# Reshaping a minibinder against an SMP-30/Gluconolaconase/LRE-like protein

The starting design was a 93-residue minibinder that lay across an SMP-30/Gluconolaconase/LRE-like region-containing protein from Actinomycetes, possibly a single domain of it. All structures and binding effects here were inferred by computation, and none was observed experimentally.

Target sequence: MPTNGTDLEAPEPGTGRSRPVRLNEPSGLRGANGIAFGPDGLLYVAQFLTGRISAVDIDSGEVELVVPPGGPLRTPDDIAFGADGTMYIADLAPGRVWRRSPNGEFDLVTDAVVAPNGITCLGDRLFVNEMRSGGRLFELFPDGGSPVLLTEG

Starting binder: SEVRAAAARALRALVSGSDDASIVAAMLGRKRPPRPGADTTLYKLDVGDRTFVILEQSDDDDKQSVVADPGRPAAVYVNAPLDDVVDRLHEVV

Co-folded model of the target and the binder:
Amino acid sequence: MPTNGTDLEAPEPGTGRSRPVRLNEPSGLRGANGIAFGPDGLLYVAQFLTGRISAVDIDSGEVELVVPPGGPLRTPDDIAFGADGTMYIADLAPGRVWRRSPNGEFDLVTDAVVAPNGITCLGDRLFVNEMRSGGRLFELFPDGGSPVLLTEG
Amino acid sequence: SEVRAAAARALRALVSGSDDASIVAAMLGRKRPPRPGADTTLYKLDVGDRTFVILEQSDDDDKQSVVADPGRPAAVYVNAPLDDVVDRLHEVV
């Protein structure tokens, strides 16, 4: 519907572009940084400041606490999921990368990465970078083998 | 301009589903951990038949975003505010 000018206050409808819709209450996901979809279709959120991991149903906005504080995580900065549903976590301050099995058990993947920052899976492969200046990019091998340097940063 | 170009490559890689390891550095970026008091907001954006989720972190005048796609386990860091991410997603989808 054309208008007689530019006097509309609301976003312009009919442009063919959708607008983003807010999903969370302001306090529900405090201290969050990294996000990743899990195999269950939920959005997992690394809550760096609170030492938690939560899952969000993006259709309802409902939030579930999945990893409470007080366990092995200190500052979870990012999350990735392997094809088998294993969760990989970049735990920045202690310099650790964890894996969490679908049954909730934690195992250390490596402590050789300084301030692990971003983490992702591409196919069966796992990658992590370092947050520091000149930070490096590594491929990780959770079932054995040392991290392999890919980029000096 | 190189930051903007890197962001566009990362979003294009997310959209296309590329698994080339040479693109991983662009996808991961170097996102900053949130400071105490930083605002963190999740958004859902539909572009065509695709759905994206965007986490925007605001800290004073500084904003950064992480973009995820339900069809993929990977998320992409973009050193840009929400509006720029939304524009870019509409361009590459």
């Amino acid at each position: 519907m054309p208008t007689n000018g530019t006097d509309l206050e609301a976003p312009e409808p009919g442009t063919g572009r959708s607008r983003p819709v807010r999903l969370n209450e302001p306090s529900g996901l405090r201290g969050a940084n990294g996000i990743a979809f899990g195999p269950d279709g939920l959005l997992y959120v690394a809550q760096f400041l609170t030492g938690r991991i939560s899952a969000v149903d993006i259709d309802s906005g409902e939030v579930e606490l999945v990893v409470p504080p007080g366990g092995p995580l200190r500052t979870p900065d990012d999350i990735a999921f392997g094809a088998d549903g294993t969760m990989y976590i970049a735990d920045l301050a202690p310099g650790r990368v964890w894996r969490r099995s679908p049954n909730g058990e934690f195992d250390l993947v490596t402590d050789a990465v300084v301030a692990p920052n971003g983490i992702t899976c591409l196919g069966d492969r796992l990658f992590v970078n370092e947050m520091r200046s000149g930070g490096r990019l590594f491929e990780l091998f959770p079932d054995g083998g040392s991290p392999v340097l890919l980029t000096e940063g | 301009s190189e930051v903007r170009a890197a962001a566009a490559r990362a979003l294009r890689a997310l959209v296309s589903g590329s698994d080339d390891a040479s693109i991983v550095a662009a996808m991961l970026g170097r996102k900053r951990p949130p400071r105490p008091g930083a605002d963190t907001t999740l958004y859902k954006l539909d572009v065509g038949d695709r759905t994206f989720v965007i986490l925007e972190q605001s800290d004073d005048d500084d904003k950064q975003s992480v973009v995820a796609d339900p069809g993929r386990p990977a998320a992409v860091y973009v050193n840009a505010p929400l509006d720029d991410v939304v524009d870019r997603l509409h361009e590459v989808v």

The binder's second helix rested on the target's L122, F127 and L137, and the following loop ran past the target's N33, F48 and D78. Its first strand paired with the target's backbone at V21 and L23, while its other strands covered the target's I35 and F37. Each mutant was made from, and compared with, the best design so far, called the baseline.

## The loop after the second helix and the first strand

The first mutant was K31->I/P36->I. The binder's K31 had formed a salt bridge with the target's D78 and hydrogen bonds with N117, while P36 grazed the target's L49. Predicted binding worsened. I36 found the target's F48, but I31 hardly reached the target and neighboring loop contacts fell away. Losing the charge was a plausible cause, though the swaps were not separated.

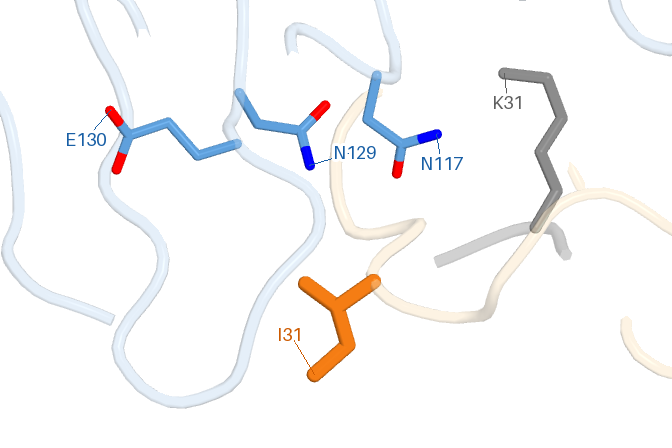
K31->I near the target's N117, N129 and E130, with the old binder laid onto the new pose, the old side chain gray, the new one orange and target residues blue. Dashes in these pictures mark polar contacts in a single prediction; only those that persist from model to model count as bonds in the text.

In R35->F/K44->Y, the binder's R35 had only brushed the target's L49, whereas K44 paired with the backbone of V21 and formed a salt bridge with D59. The computed verdict was weaker binding. Y44 kept the backbone pairing but lost the salt bridge, and F35 found no lasting partner. Either swap could have been responsible.

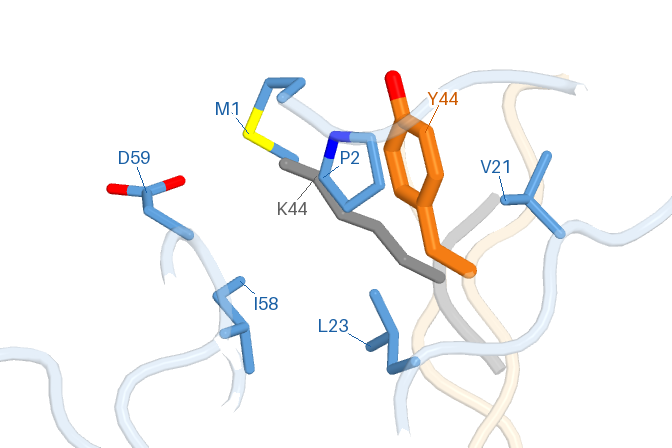
K44->Y beside the target's V21, L23, I58 and D59.

P33->N/Y43->M replaced a proline lying against the target's F48 and M131 and a tyrosine covering its P20, V21 and R22. This mutant was predicted to bind about as favorably as the baseline, which stayed. M43 covered the same residues, and the new asparagine hydrogen-bonded to the target's N33. New contacts from the binder's A38 and T40 may have offset losses in the loop, including K31's salt bridge.

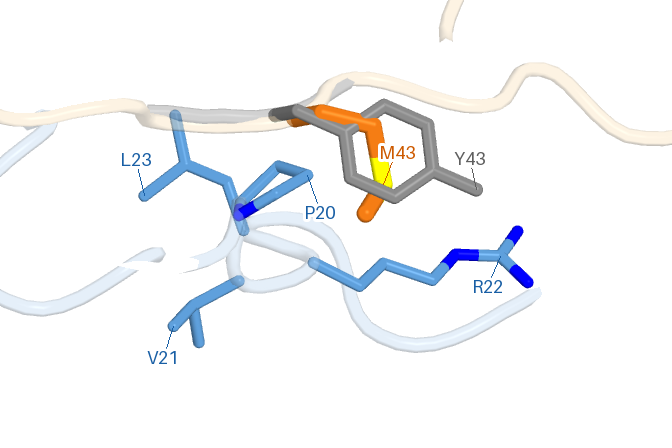
Y43->M beside the target's P20, V21, R22 and L23.

K44->R altered the lysine that bridged to the target's D59. Predicted binding held, and the swap was not kept. Arginine reproduced the backbone pairing, the contact with the target's L23 and the salt bridge, so the two positive side chains seemed interchangeable here.

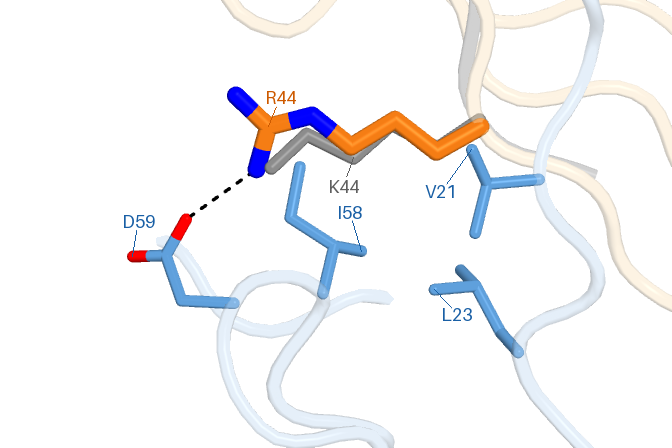
K44->R with the target's V21, L23, I58 and D59.

K44->R/A74->K repeated that swap and changed an alanine at the fringe of the target's T120, C121 and L122. The computed verdict was no real change, so the baseline remained. R44 behaved as before and K74 settled against the target's T120. The binder's K31 again lost its salt bridge to D78, suggesting that this contact was not the whole of its role.

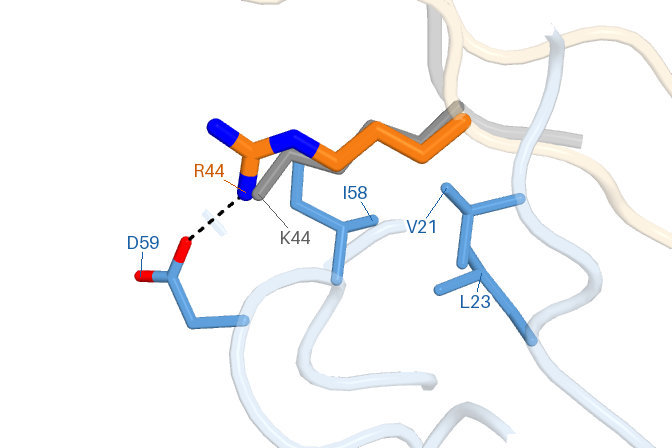
K44->R, from the double mutant, near the target's V21, L23 and D59.

P36->R replaced the proline that grazed the target's L49. The modelled complex was about as favorable as the baseline, and the swap was dropped. Arginine also only skimmed L49, probably too peripheral a position for its charge to matter.

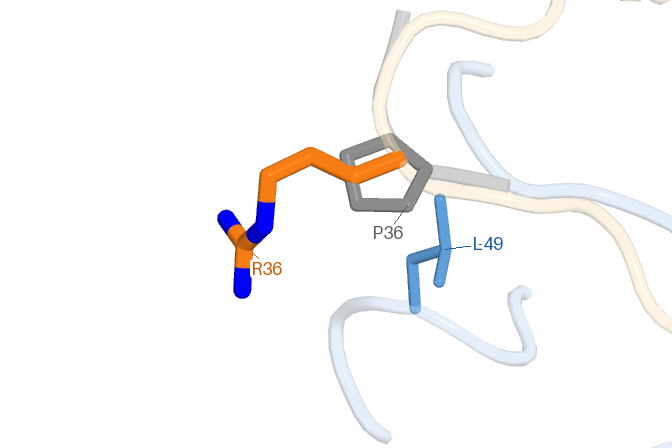
P36->R next to the target's L49.

K31->S shortened the lysine that reached the target's N33, D78 and N117. Predicted binding declined. Serine made only glancing contacts, and the binder's R32 lost its backbone hydrogen bond to the target's N33. This single swap suggested that position 31 needed length, positive charge or both.

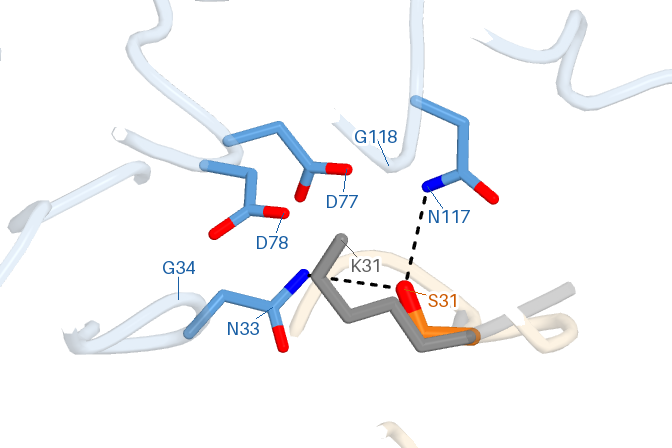
K31->S among the target's N33, D77, D78 and N117.

## The strands and the second helix

L45->Y changed a first-strand leucine that lay on the target's R19 and P20. The computed verdict was stronger binding, and this mutant became the baseline. Tyrosine extended the contact to the target's S18. Its broad ring probably covered this stretch of loop more fully, outweighing contacts lost by the binder's Y43, V86 and H90.

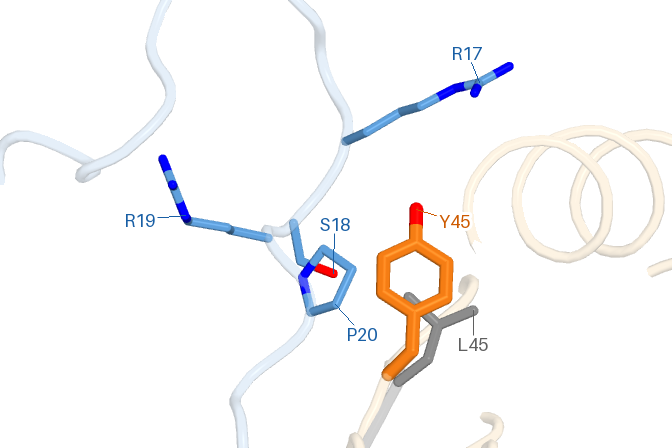
L45->Y along the target's R17, S18, R19 and P20.

L28->D/P34->D put acids in place of a helix leucine nestled against the target's G118, I119, T120, F127 and V128 and a proline resting on its G31, N33, F48 and L49. The mutant was predicted to bind less favorably than the baseline. The pose shifted, with the binder's D28 making no stable contact and D34 just reaching the target's M131. Carboxylates are costly to strip of water and likely suited these largely nonpolar surfaces poorly, though neither swap was tested alone.

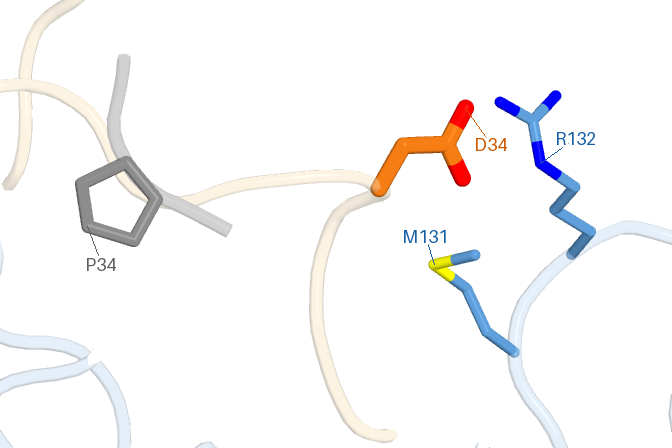
P34->D near the target's M131 and R132, with the old binder laid onto the new pose.

L55->I rearranged a second-strand side chain that, in this baseline, touched the target's A32 and I35. Predicted binding worsened. Isoleucine kept the target's I35 but lost A32, and the binder's K31 lost a salt bridge to D77. The two side chains are equally large, so branching closer to the backbone probably spoiled the fit.

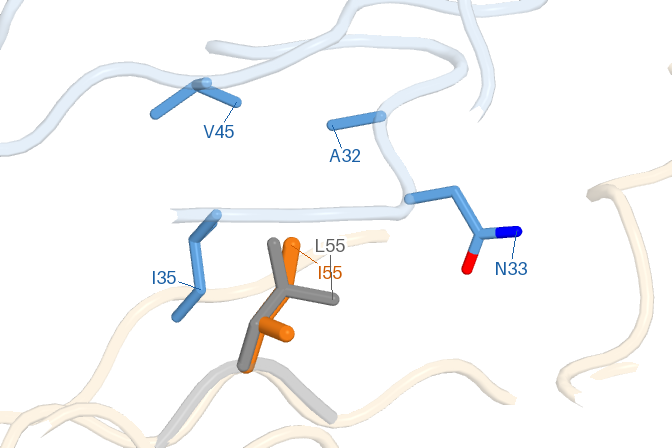
L55->I among the target's A32, N33, I35 and V45.

## Around the target's D78, N117 and M131

In K31->R/A75->S, the lysine had been bridging to the target's D77 and D78, and the alanine had rested on its I35. The computed verdict was an improvement, and both swaps entered the baseline. R31 kept the D78 salt bridge and a hydrogen bond to N117, gave up D77, and lay against G118. S75 hydrogen-bonded to the backbone of the target's I35. Arginine's flat charged tip and serine's hydroxyl could each have helped, and the credit could not be divided.

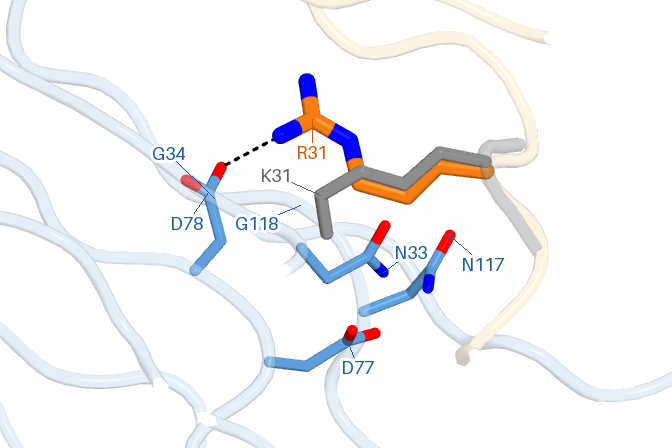
K31->R among the target's N33, D77, D78, N117 and G118.

V24->M/P33->S changed a helix valine seated on the target's L122, F127 and L137, along with the proline on its F48 and M131. The modelled complex was less favorable than the baseline. M24 touched T120 and L122 but left F127 and L137, while S33 gave up M131 and hydrogen-bonded to D77. Since an earlier mutant had tolerated losing this proline, poorer helix packing was a reasonable but unproven explanation.

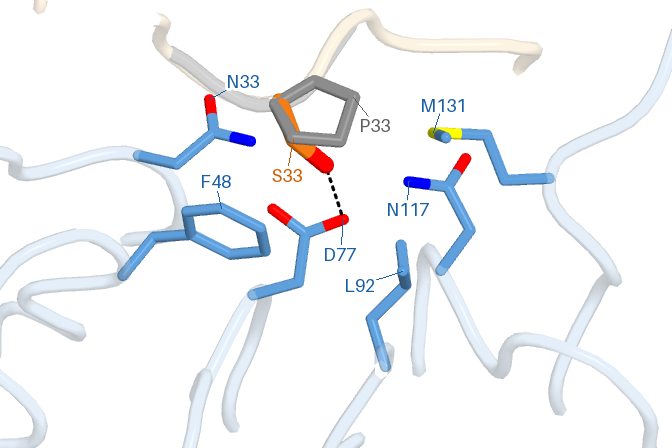
P33->S near the target's F48, D77 and M131.

R31->Q neutralized the residue that bridged to the target's D78 and contacted N117 and G118. Predicted binding fell. Glutamine turned toward the target's M131 and hydrogen-bonded to the backbone of E130 and R132. Together with the serine result, this suggested that a long polar side chain could not substitute for a positive one.

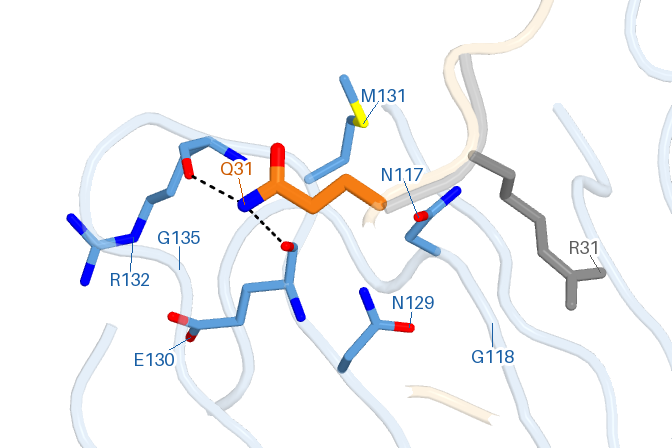
R31->Q near the target's N117, G118, E130, M131 and R132.

## The binder's sheet and its adjoining loops

Y43->L replaced the tyrosine lying on the target's P20 and R22. The computed verdict was weaker binding. Leucine touched the same residues, while contacts elsewhere came and went, including the loss of the binder's L82 from P20. The contacts gave no clear explanation. Methionine had been tolerated in an earlier double mutant, so a ring did not appear strictly necessary.

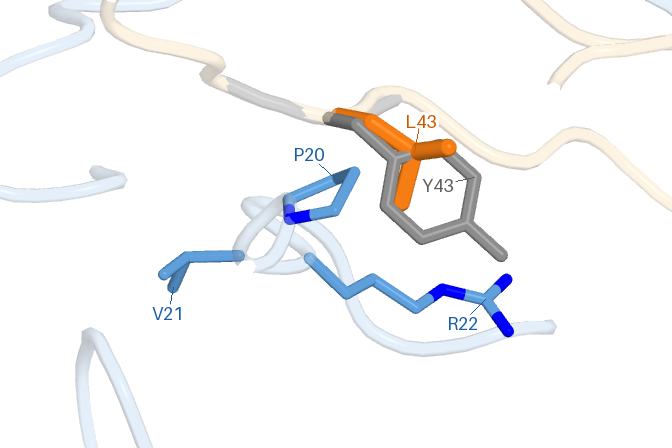
Y43->L beside the target's P20, V21 and R22.

P73->V changed a loop proline that sat against the target's F81. In simulations, the mutant was predicted to bind less favorably than the baseline. Valine scarcely reached F81. Proline stacks well on aromatic rings and stiffens loops, and either property may have been missed.

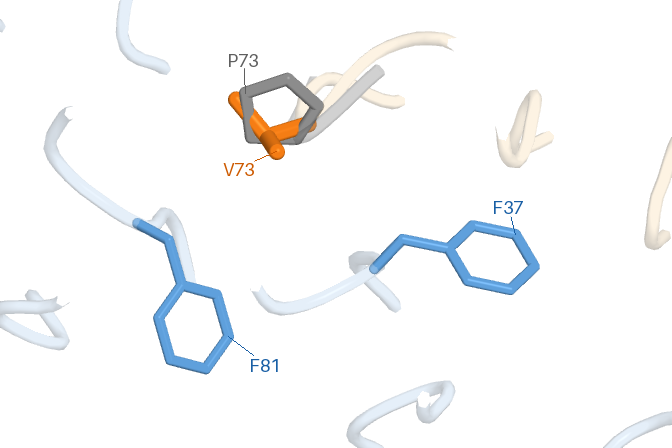
P73->V near the target's F37 and F81.

D69->L replaced a loop aspartate that lightly touched the target's F37. Predicted binding improved, and the swap joined the baseline. Leucine touched F37 no more firmly, so direct packing did not explain the gain, although removing a charge beside a nonpolar patch may have helped. The binder's T40 gained a hydrogen bond to the backbone of the target's L29, and K44 traded its D59 salt bridge for a hydrogen bond to the backbone of I58. The binder's D46 also came close to the target's E9.

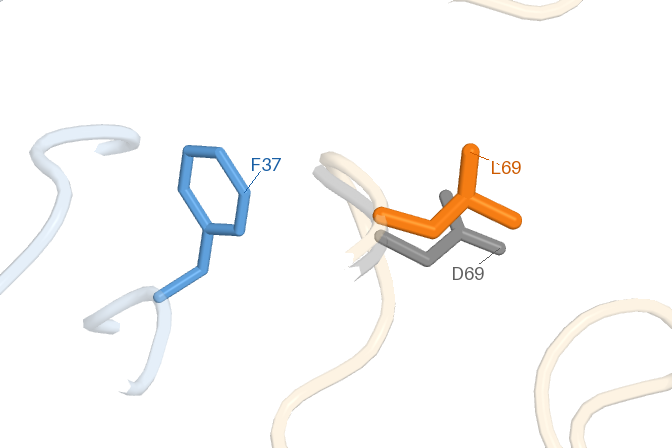
D69->L next to the target's F37.

D46->G removed that aspartate, which sat near the like-charged E9 and hydrogen-bonded through its backbone to the target's S18. The computed verdict was steady binding, and the baseline kept its aspartate. Glycine only brushed the target's L8 and S18, while the binder's K44 picked up the target's T6. Any relief from repulsion may have been cancelled by the lost hydrogen bond.

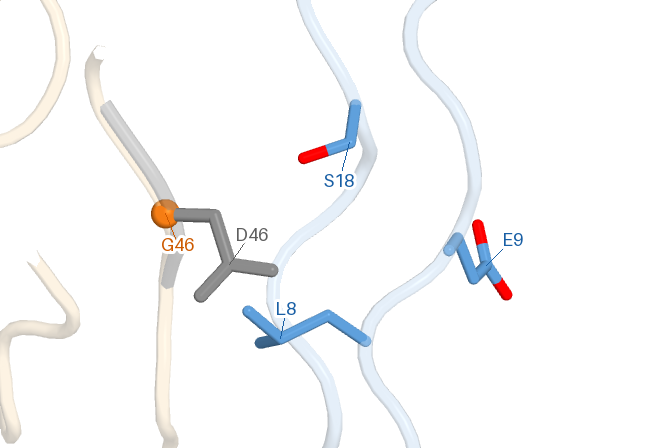
D46->G near the target's L8, E9 and S18.

R31->E/L42->E changed the arginine that bridged to the target's D78 and a leucine that paired with the backbone of L23 while fitting among L23, L29, L43 and V56. The mutant was predicted to bind far less favorably than the baseline. It could not be placed reliably on the target, so its contacts were unknown. Repulsion from D78 and a charge in a hydrophobic pocket were both likely contributors.

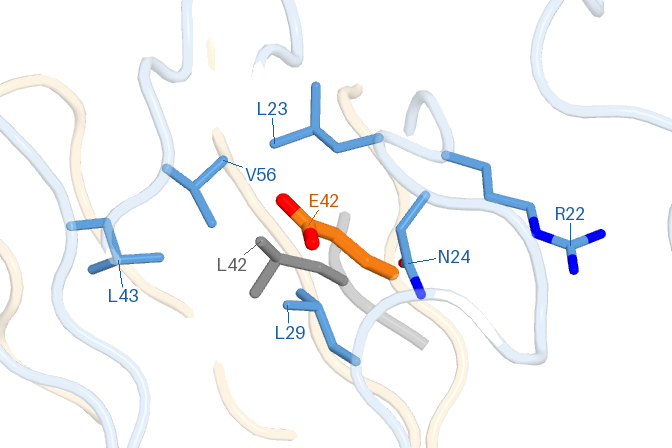
L42->E among the target's L23, L29, L43 and V56, with the mutant laid onto the earlier design's pose.

## What the target wants from a binder

The best design carried K31->R/L45->Y/D69->L/A75->S. It was predicted to bind far better than the starting design, with a confidently modelled interface.

Final binder: SEVRAAAARALRALVSGSDDASIVAAMLGRRRPPRPGADTTLYKYDVGDRTFVILEQSDDDDKQSVVALPGRPASVYVNAPLDDVVDRLHEVV

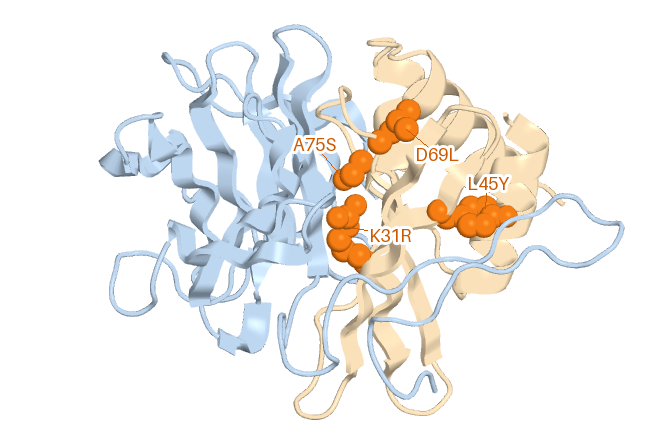
The whole final complex, with the target pale blue, the binder pale orange and side chains that differ from the start as orange spheres.

The predictions favored a long, positive side chain at binder position 31, facing the target's D78 and N117. They also favored a first strand paired with the target's V21 and L23, with leucine at 42 in the hydrophobic pocket and tyrosine at 45 across the target's S18 to P20. The binder's V24, L28 and P34 supplied further nonpolar packing, although they, like L42, were changed only in double mutants.

Around the target's I35, F37 and F81, the models preferred leucine at binder positions 55 and 69 and proline at 73. Serine at 75 offered a hydrogen bond to the target's backbone, but was tested only alongside R31. There was more freedom at binder positions 36 and 46, and either lysine or arginine served at 44.

The predictions argued against neutral residues at 31 and against acids at the binder's nonpolar anchors. They also cautioned against assuming that one hydrophobic side chain could stand in for another, since isoleucine at 55, leucine at 43 and valine at 73 each lowered predicted binding.